Engineer: The antibody Fv covers a patch of helix, strand and loop on a bacterial CdiA-CT RNase A domain-containing protein.

Target: MPITVAGDDLNVKSVDWDHLLTQHGLEGCNAAMTSGWQRKSKWYDAKGEEGIKEEVNRAFDMFRQHAKQQGTVTLQQDGDGRSVVDVDVQEAVGTGLSGSQTTHVRLVLEVKHSGDTHIVTAFPL

Starting design: VH: EVQLVESGGGLVQPGGSLRLSCAASGFTIDLHYIHWVRQAPGKGLEWVARIYAVYGGTRYADSVKGRFTISADTSKNTAYLQMNSLRAEDTAVYYCSRYDPFQPGKLDVWGQGTLVTVSS VL: DIQMTQSPSSLSASVGDRVTITCRASQDISNYLAWYQQKPGKAPKLLIYSASKLQSGVPSRFSGSRSGTDFTLTISSLQPEDFATYYCQQSLSVPFTFGQGTKVEIK

The predicted pose of the binder on its target:
């Protein structure tokens, strides 16, 4: 079911940092405690926690600016109300599911009709 | 029609300065990376710099760091390359090109180029 | 910096020939490779992006492939308008380096 939101209204209300860092984060962070971590895409350790947060926030802001310039954005939603946005940040950010380096960030979002947005997770694609 | 047009090239002495412009039409630069790529006479292509106009997020080749500054004026839909402390090896045709961060990674539109000659 | 080693530096071929140009990256670049064509006095023109995807409006005789860090541009049947210099470029890591170019001359 698609959702259409004014780009000017998009804003981050919350981010699931614990999930994001645990599932895709630093090897020294809680990553080793999750099932399947070795098969997930991973942010580069050298970025550190703050560097990862910067990349995620930057990727979302790039999307917000894109939506703002379009006036509105229409997002496809899955059965859990989640939408996917892929953004090229033109810097290697980590390894994707294939194990190869990538410059793409995938954002997994829950977007309300108000524009209020929860970032469920984000990872190198 | 989507278009990029470079201007501002010319003859300059070593140590001099020059500002190149990359004027966009048919799209807005704030939604794109803008890249500068140069080509010395008879030589290959060399990537110089890129910007994402919304952030001022800039990156430079080591050969130009500290001397060149890429910038953008979204109200004029134009990117710039300020070139200072110019050297003979900066002599080249300078191209600008665009890259859409929401599409597969490619430099799909290029300007015609502007010639910079650095000579005493 | 990622080095892009392109070969051959030049070649001559006849109309109708199959032409192969290769580019080797000094490290893994995934599929972050593009091929450009440049004719004398003109800007580069994108042919192939993401290693193997054909840009809109580019003839289907052009194709790209990847094997590890080796990338190949193939022109299946060379045409007179394919006289040009061809460049690969990696876009994984700054600086976004180009190969040194391959000049294709038509006999």

What does that surface offer?

Analyst: A helix presents Met62 and Phe63 among polar neighbors, beside a stretch from Val85 to Glu91 and a polar segment around Thr103. Binder residues carry HC or LC, for heavy or light chain, and are numbered sequentially along each; the rest are the target's. Structures and binding outcomes are all computed, never measured.

Engineer: The first candidate is HC Tyr52Lys + Phe102Thr. Tyr52 rests on the target's Met62, and Phe102 on Met62, Phe63, His66, Val85 and Val87. What happens?

Analyst: Computed binding goes down sharply, and no reliable pose emerges. Both edits remove rings from a largely hydrophobic patch, a likely cause, though their effects can't be separated.

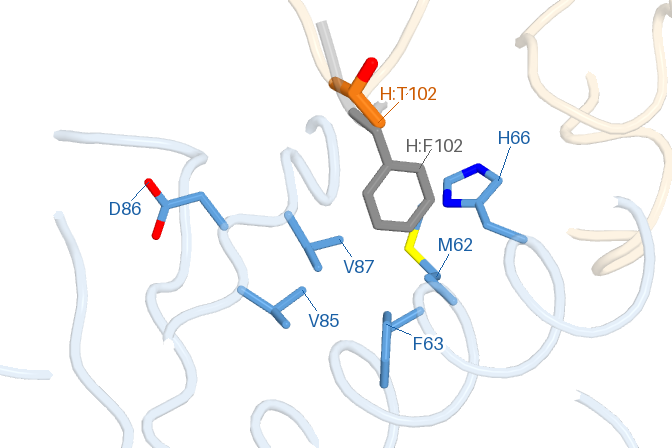
HC Phe102Thr near Met62, Phe63 and His66, with the old side chain gray, the new one orange and target residues blue. Here and below, any dashes link polar atoms that lie close in one sampled model; the text follows the consensus of the predictions, so the two can differ.

Engineer: And HC Tyr33Ser + Tyr55Ser? Tyr33 touches Met62, Val89 and Gln90 and hydrogen-bonds to the backbone of Asp88 and Val89. Tyr55 lies along Arg58, Asp61 and Met62, bonding to Arg58's backbone.

Analyst: The pair is strongly disfavored by the calculation, which finds no convincing placement. Serine keeps a hydroxyl but probably lacks the reach and surface of either ring.

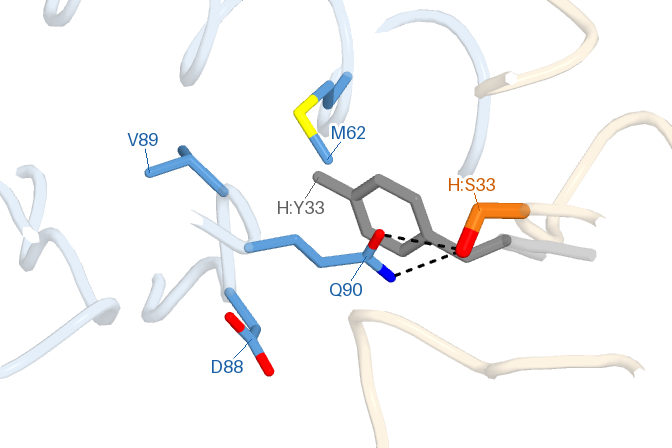
HC Tyr33Ser beside Met62, Asp88, Val89 and Gln90.

Engineer: What about HC Tyr33Phe + Gly56Asp? That removes the hydroxyl from the same Tyr33, while Gly56 in CDR-H2 has no steady contact.

Analyst: It is predicted to strengthen binding and becomes the working design. Phe33 keeps the packing without the hydrogen bonds, and Asp56 makes no lasting contact. HC Arg50 gains packing on Gln90, while HC Pro101 loses it on Asp88. The hydroxyl seems dispensable, but neither edit can take the credit alone.

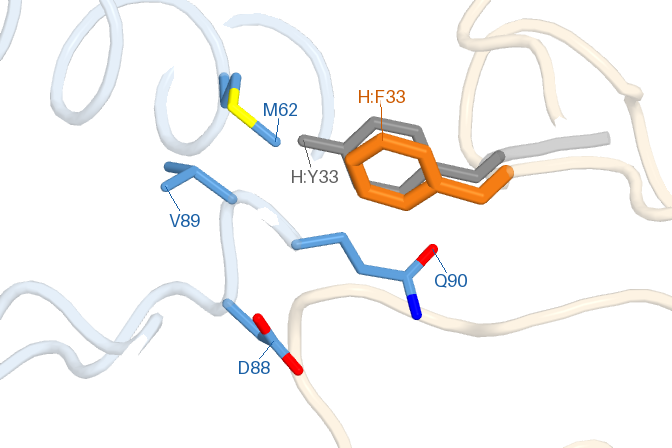
HC Tyr33Phe with Met62, Asp88, Val89 and Gln90.

Engineer: Next is HC Tyr99Phe + Pro101Asn, in CDR-H3. Tyr99 hydrogen-bonds to Asp88 and lies against it and Gln90. Pro101 touches Met62 and pairs backbone to backbone with Asp88.

Analyst: This scores far below the working design, with no dependable pose. Phenylalanine cannot donate that hydrogen bond, and asparagine may loosen a loop that proline holds in shape.

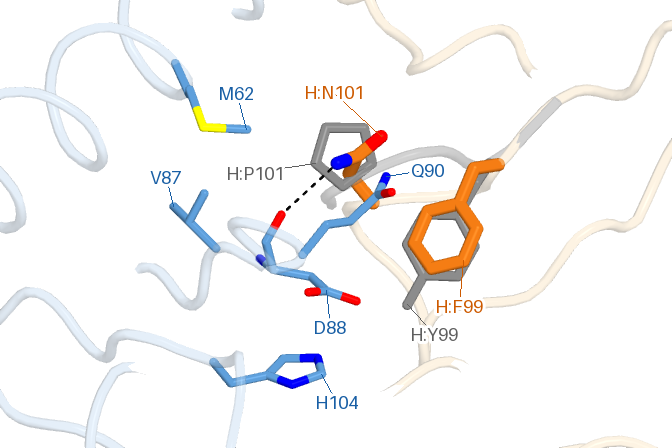
HC Tyr99Phe + Pro101Asn near Met62, Asp88 and Gln90.

Engineer: How does HC Tyr55Asn + Pro101Leu fare? Tyr55 covers Arg58, Asp61 and Met62, and Pro101 meets Met62 and Asp88.

Analyst: It is predicted to destabilize the complex severely, leaving the pose uncertain. Asparagine likely covers less of the helix, and leucine, though hydrophobic, lacks proline's backbone constraint.

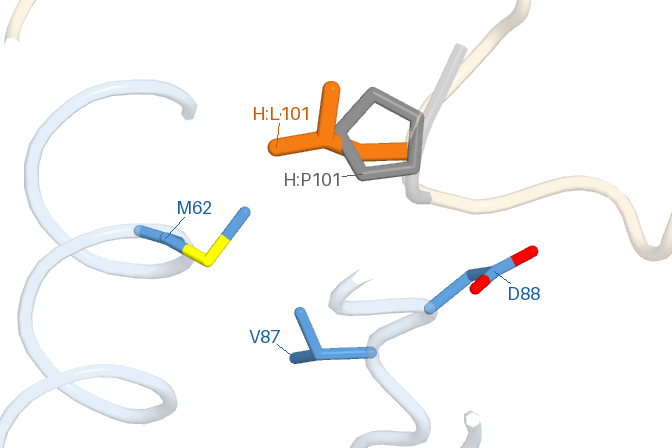
HC Pro101Leu next to Met62, Val87 and Asp88.

Engineer: Suppose HC Pro101Leu, at that same contact, comes with LC Tyr32Lys. This CDR-L1 tyrosine packs against and hydrogen-bonds to Thr102, Thr103 and His104.

Analyst: Computed binding falls steeply, and no trustworthy arrangement appears. Flexible, charged lysine may be a poor substitute for a flat ring, though losing the proline could explain the result too.

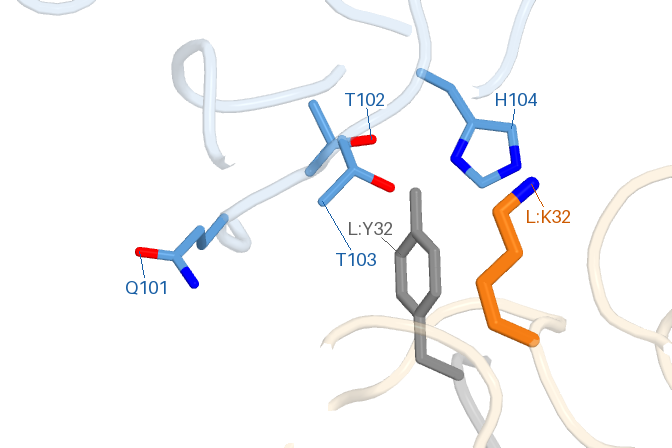
LC Tyr32Lys facing Thr102, Thr103 and His104.

Engineer: Take HC Pro101Ser + Phe102Ala. Both old residues touch Met62, with Pro101 bonded to Asp88 and Phe102 reaching Phe63, His66 and the strand valines.

Analyst: The calculation heavily disfavors it and settles on no clear pose. Such small side chains would probably leave the hydrophobic patch underfilled.

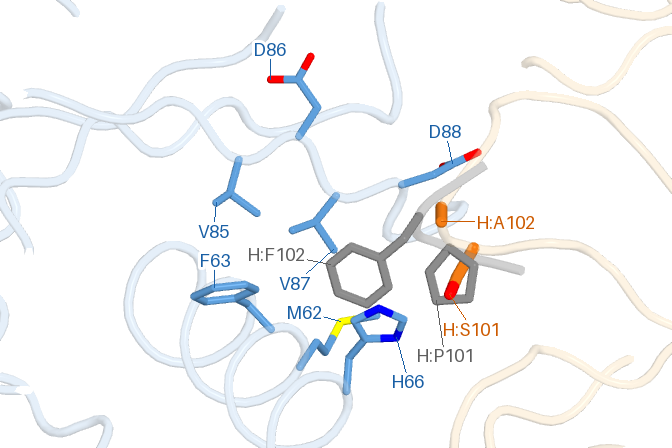
HC Pro101Ser + Phe102Ala, laid onto the earlier design's pose, near Met62, Phe63, Val87 and Asp88.

Engineer: Then HC Phe102Ser + LC Tyr32Lys, replacing the ring between helix and strand and the ring against Thr102 to His104?

Analyst: It is predicted to weaken binding greatly, without a credible pose. Each chain gives up an aromatic contact, so the proline alone may be too little to hold the interface.

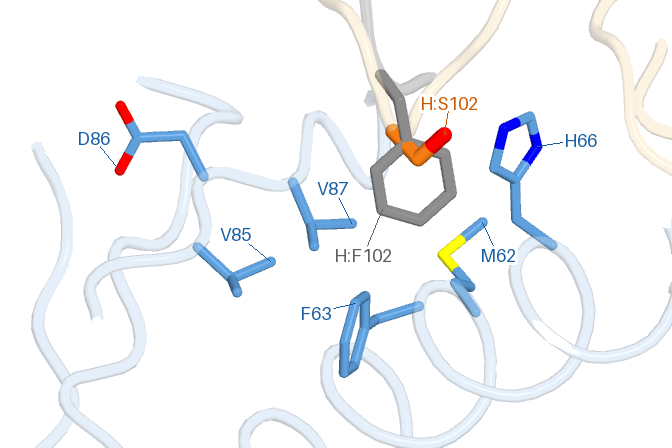
HC Phe102Ser among Met62, Phe63, His66, Val85 and Val87.

Engineer: What of HC Tyr52Asp + Pro101Val? Both originals lean on Met62, and Pro101 also has its backbone bond to Asp88.

Analyst: That scores well below the working design, and its placement is unresolved. Aspartate puts a charge beside a nonpolar methionine, and branched valine may reshape the loop.

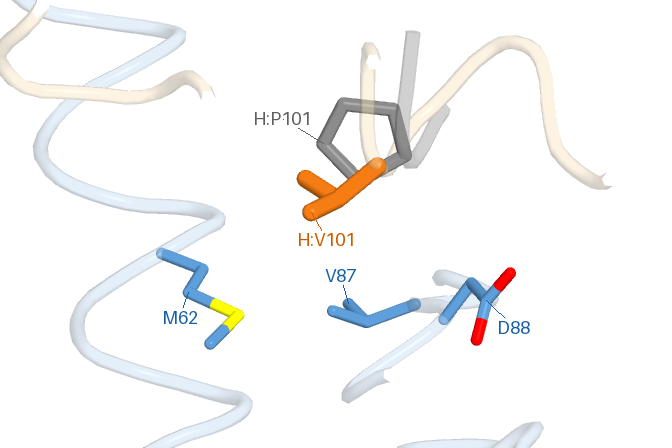
HC Pro101Val beside Met62, Val87 and Asp88.

Engineer: Consider HC Leu31Asn + Pro101Leu. Leu31 in CDR-H1 now touches Gln69, and Pro101 contacts Met62 and Asp88.

Analyst: Computed binding drops a long way, although this candidate has a defined pose. Asn31 touches and hydrogen-bonds to His66 instead. Leu101 keeps the proline's contacts and adds packing on Asp88, while HC Arg50 stops packing on Gln90. These contacts don't explain so large a loss; reduced loop rigidity is one possibility.

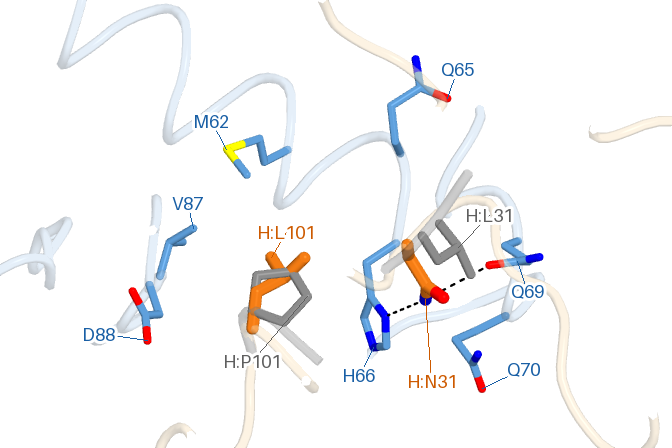
HC Leu31Asn + Pro101Leu with Met62, His66, Gln69 and Asp88.

Engineer: And HC Ile29Phe + His32Tyr? Neither CDR-H1 residue has a steady contact with the target.

Analyst: The pair is predicted to stabilize the complex, so it carries forward into the working design. Neither new ring engages the target, leaving the gain unexplained by contacts. One or both may support the loop's shape.

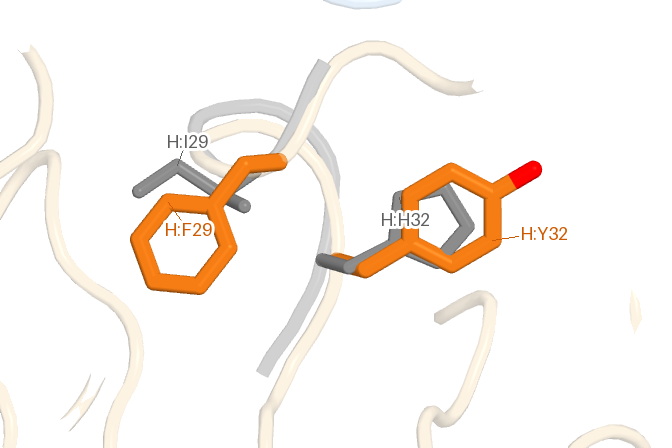
HC Ile29Phe + His32Tyr, with no target residue close enough to draw.

Engineer: How about HC Phe102Ser + LC Val94Ile? Phe102 sits in its patch by Met62 and Phe63, and Val94 in CDR-L3 touches Gln90 and Thr103.

Analyst: It ranks far lower in computed binding, and the pose is unreliable. Losing the ring is the likelier cause, as every small replacement there accompanies a large drop, but isoleucine could also crowd its site.

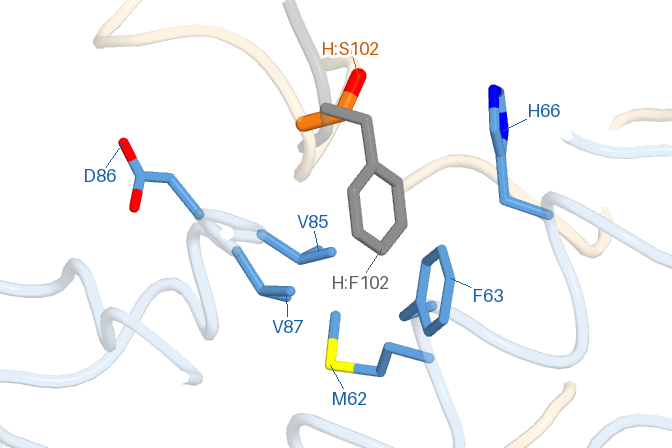
HC Phe102Ser near Met62, Phe63, His66 and Val87.

Engineer: Now HC Thr28Lys + Tyr99Trp. Thr28 touches and hydrogen-bonds to Gln69. Tyr99 bonds to Asp88 and packs against Asp88 and Gln90.

Analyst: This is disfavored by the calculation, plainly but not drastically. Lys28 still touches Gln69 without the hydrogen bond. Trp99 keeps the bond to Asp88 and the Gln90 contact but no longer packs on Asp88, so the bulkier ring may fit less closely. Either edit could contribute.

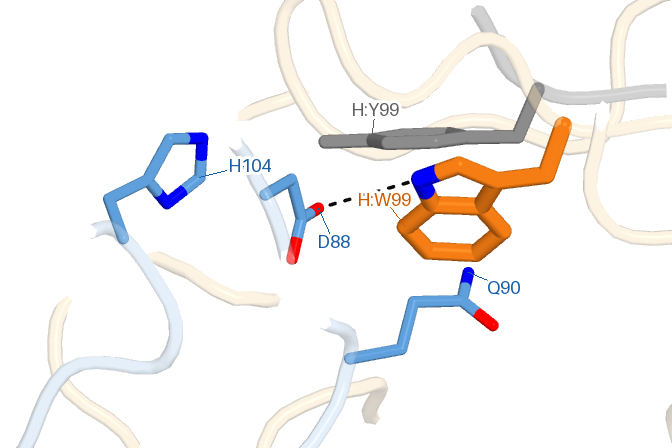
HC Tyr99Trp with Asp88, Gln90 and His104.

Engineer: What follows from HC Phe33Ile + LC Leu92Phe? Phe33 lies on Met62, Val89 and Gln90. Leu92 touches Gln101 and Thr102, and its backbone hydrogen-bonds to Thr103.

Analyst: Predicted binding weakens markedly, with no well-defined pose. Isoleucine may not reproduce the ring's flat contact, and the phenylalanine's share is unknown.

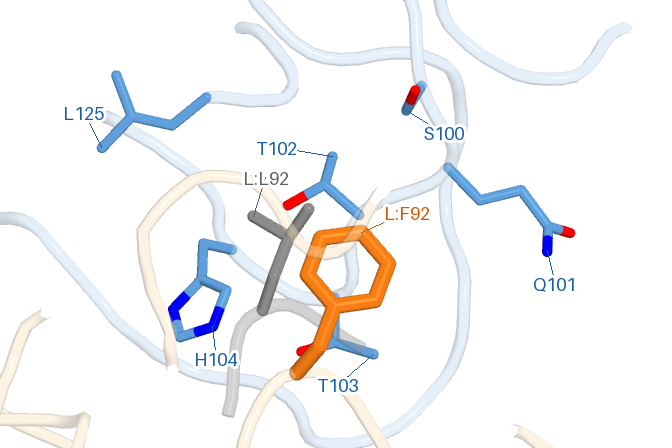
LC Leu92Phe near Gln101, Thr102, Thr103 and Leu125.

Engineer: And HC Thr28Trp + LC Leu92Tyr, changing the threonine bonded to Gln69 and the leucine against Gln101 to Thr103?

Analyst: It scores about level with the working design, which stays. Trp28 touches Gln69 but loses the hydrogen bond. Tyr92 keeps the leucine's contacts, adds Ser100 and Leu125, and bonds to Leu125's backbone. LC Asp28 gains a hydrogen bond to Ser98, while HC Tyr55 loses packing on Arg58 and Asp61. Gains and losses may cancel. A ring can evidently fit at LC 92, which casts suspicion on HC Phe33Ile in the previous candidate.

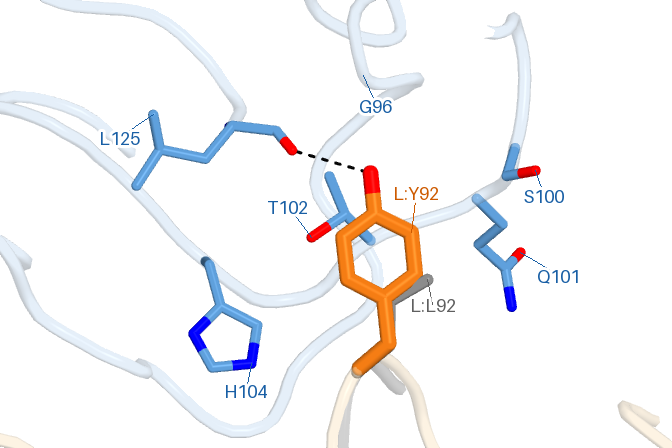
LC Leu92Tyr beside Ser100, Gln101, Thr102 and Leu125.

Engineer: Which design comes out best overall?

Analyst: The one carrying HC Ile29Phe + His32Tyr + Tyr33Phe + Gly56Asp. Its computed binding is far above the start's, with moderate confidence in the predicted interface.

Final design: VH: EVQLVESGGGLVQPGGSLRLSCAASGFTFDLYFIHWVRQAPGKGLEWVARIYAVYDGTRYADSVKGRFTISADTSKNTAYLQMNSLRAEDTAVYYCSRYDPFQPGKLDVWGQGTLVTVSS VL: DIQMTQSPSSLSASVGDRVTITCRASQDISNYLAWYQQKPGKAPKLLIYSASKLQSGVPSRFSGSRSGTDFTLTISSLQPEDFATYYCQQSLSVPFTFGQGTKVEIK

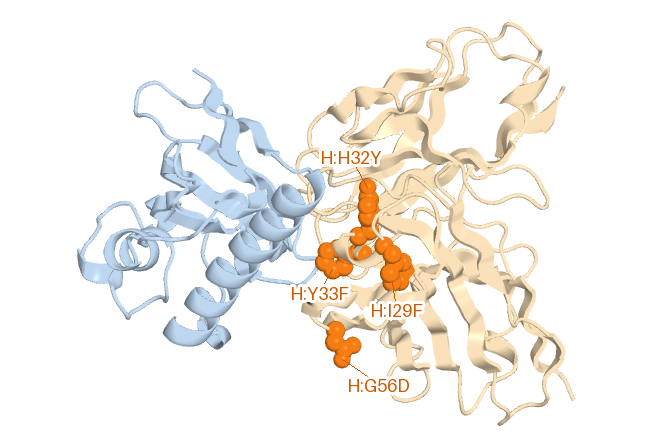
The whole final complex, target pale blue and binder pale orange, with side chains that differ from the start as orange spheres.

Engineer: So what does this target want from a binder?

Analyst: The predictions favor rings around its Met62: phenylalanine at HC 33 and 102, and tyrosine at HC 52 and 55. They favor HC Pro101 pairing with Asp88's backbone, and a hydrogen-bond donor at HC 99, with tyrosine the best seen. HC Arg59 forms a salt bridge with Glu91 and HC His35 bonds to Gln90, though neither is varied. LC Tyr32 covers His104, while LC 92 bonds through its backbone to Thr103 and accommodates leucine or tyrosine. Away from direct contact, the calculation likes HC Phe29 and Tyr32 together.

It disfavors candidates that swap the interface rings for small, branched or charged side chains, or that replace the proline. Because every edit comes paired, each single-position preference remains an inference.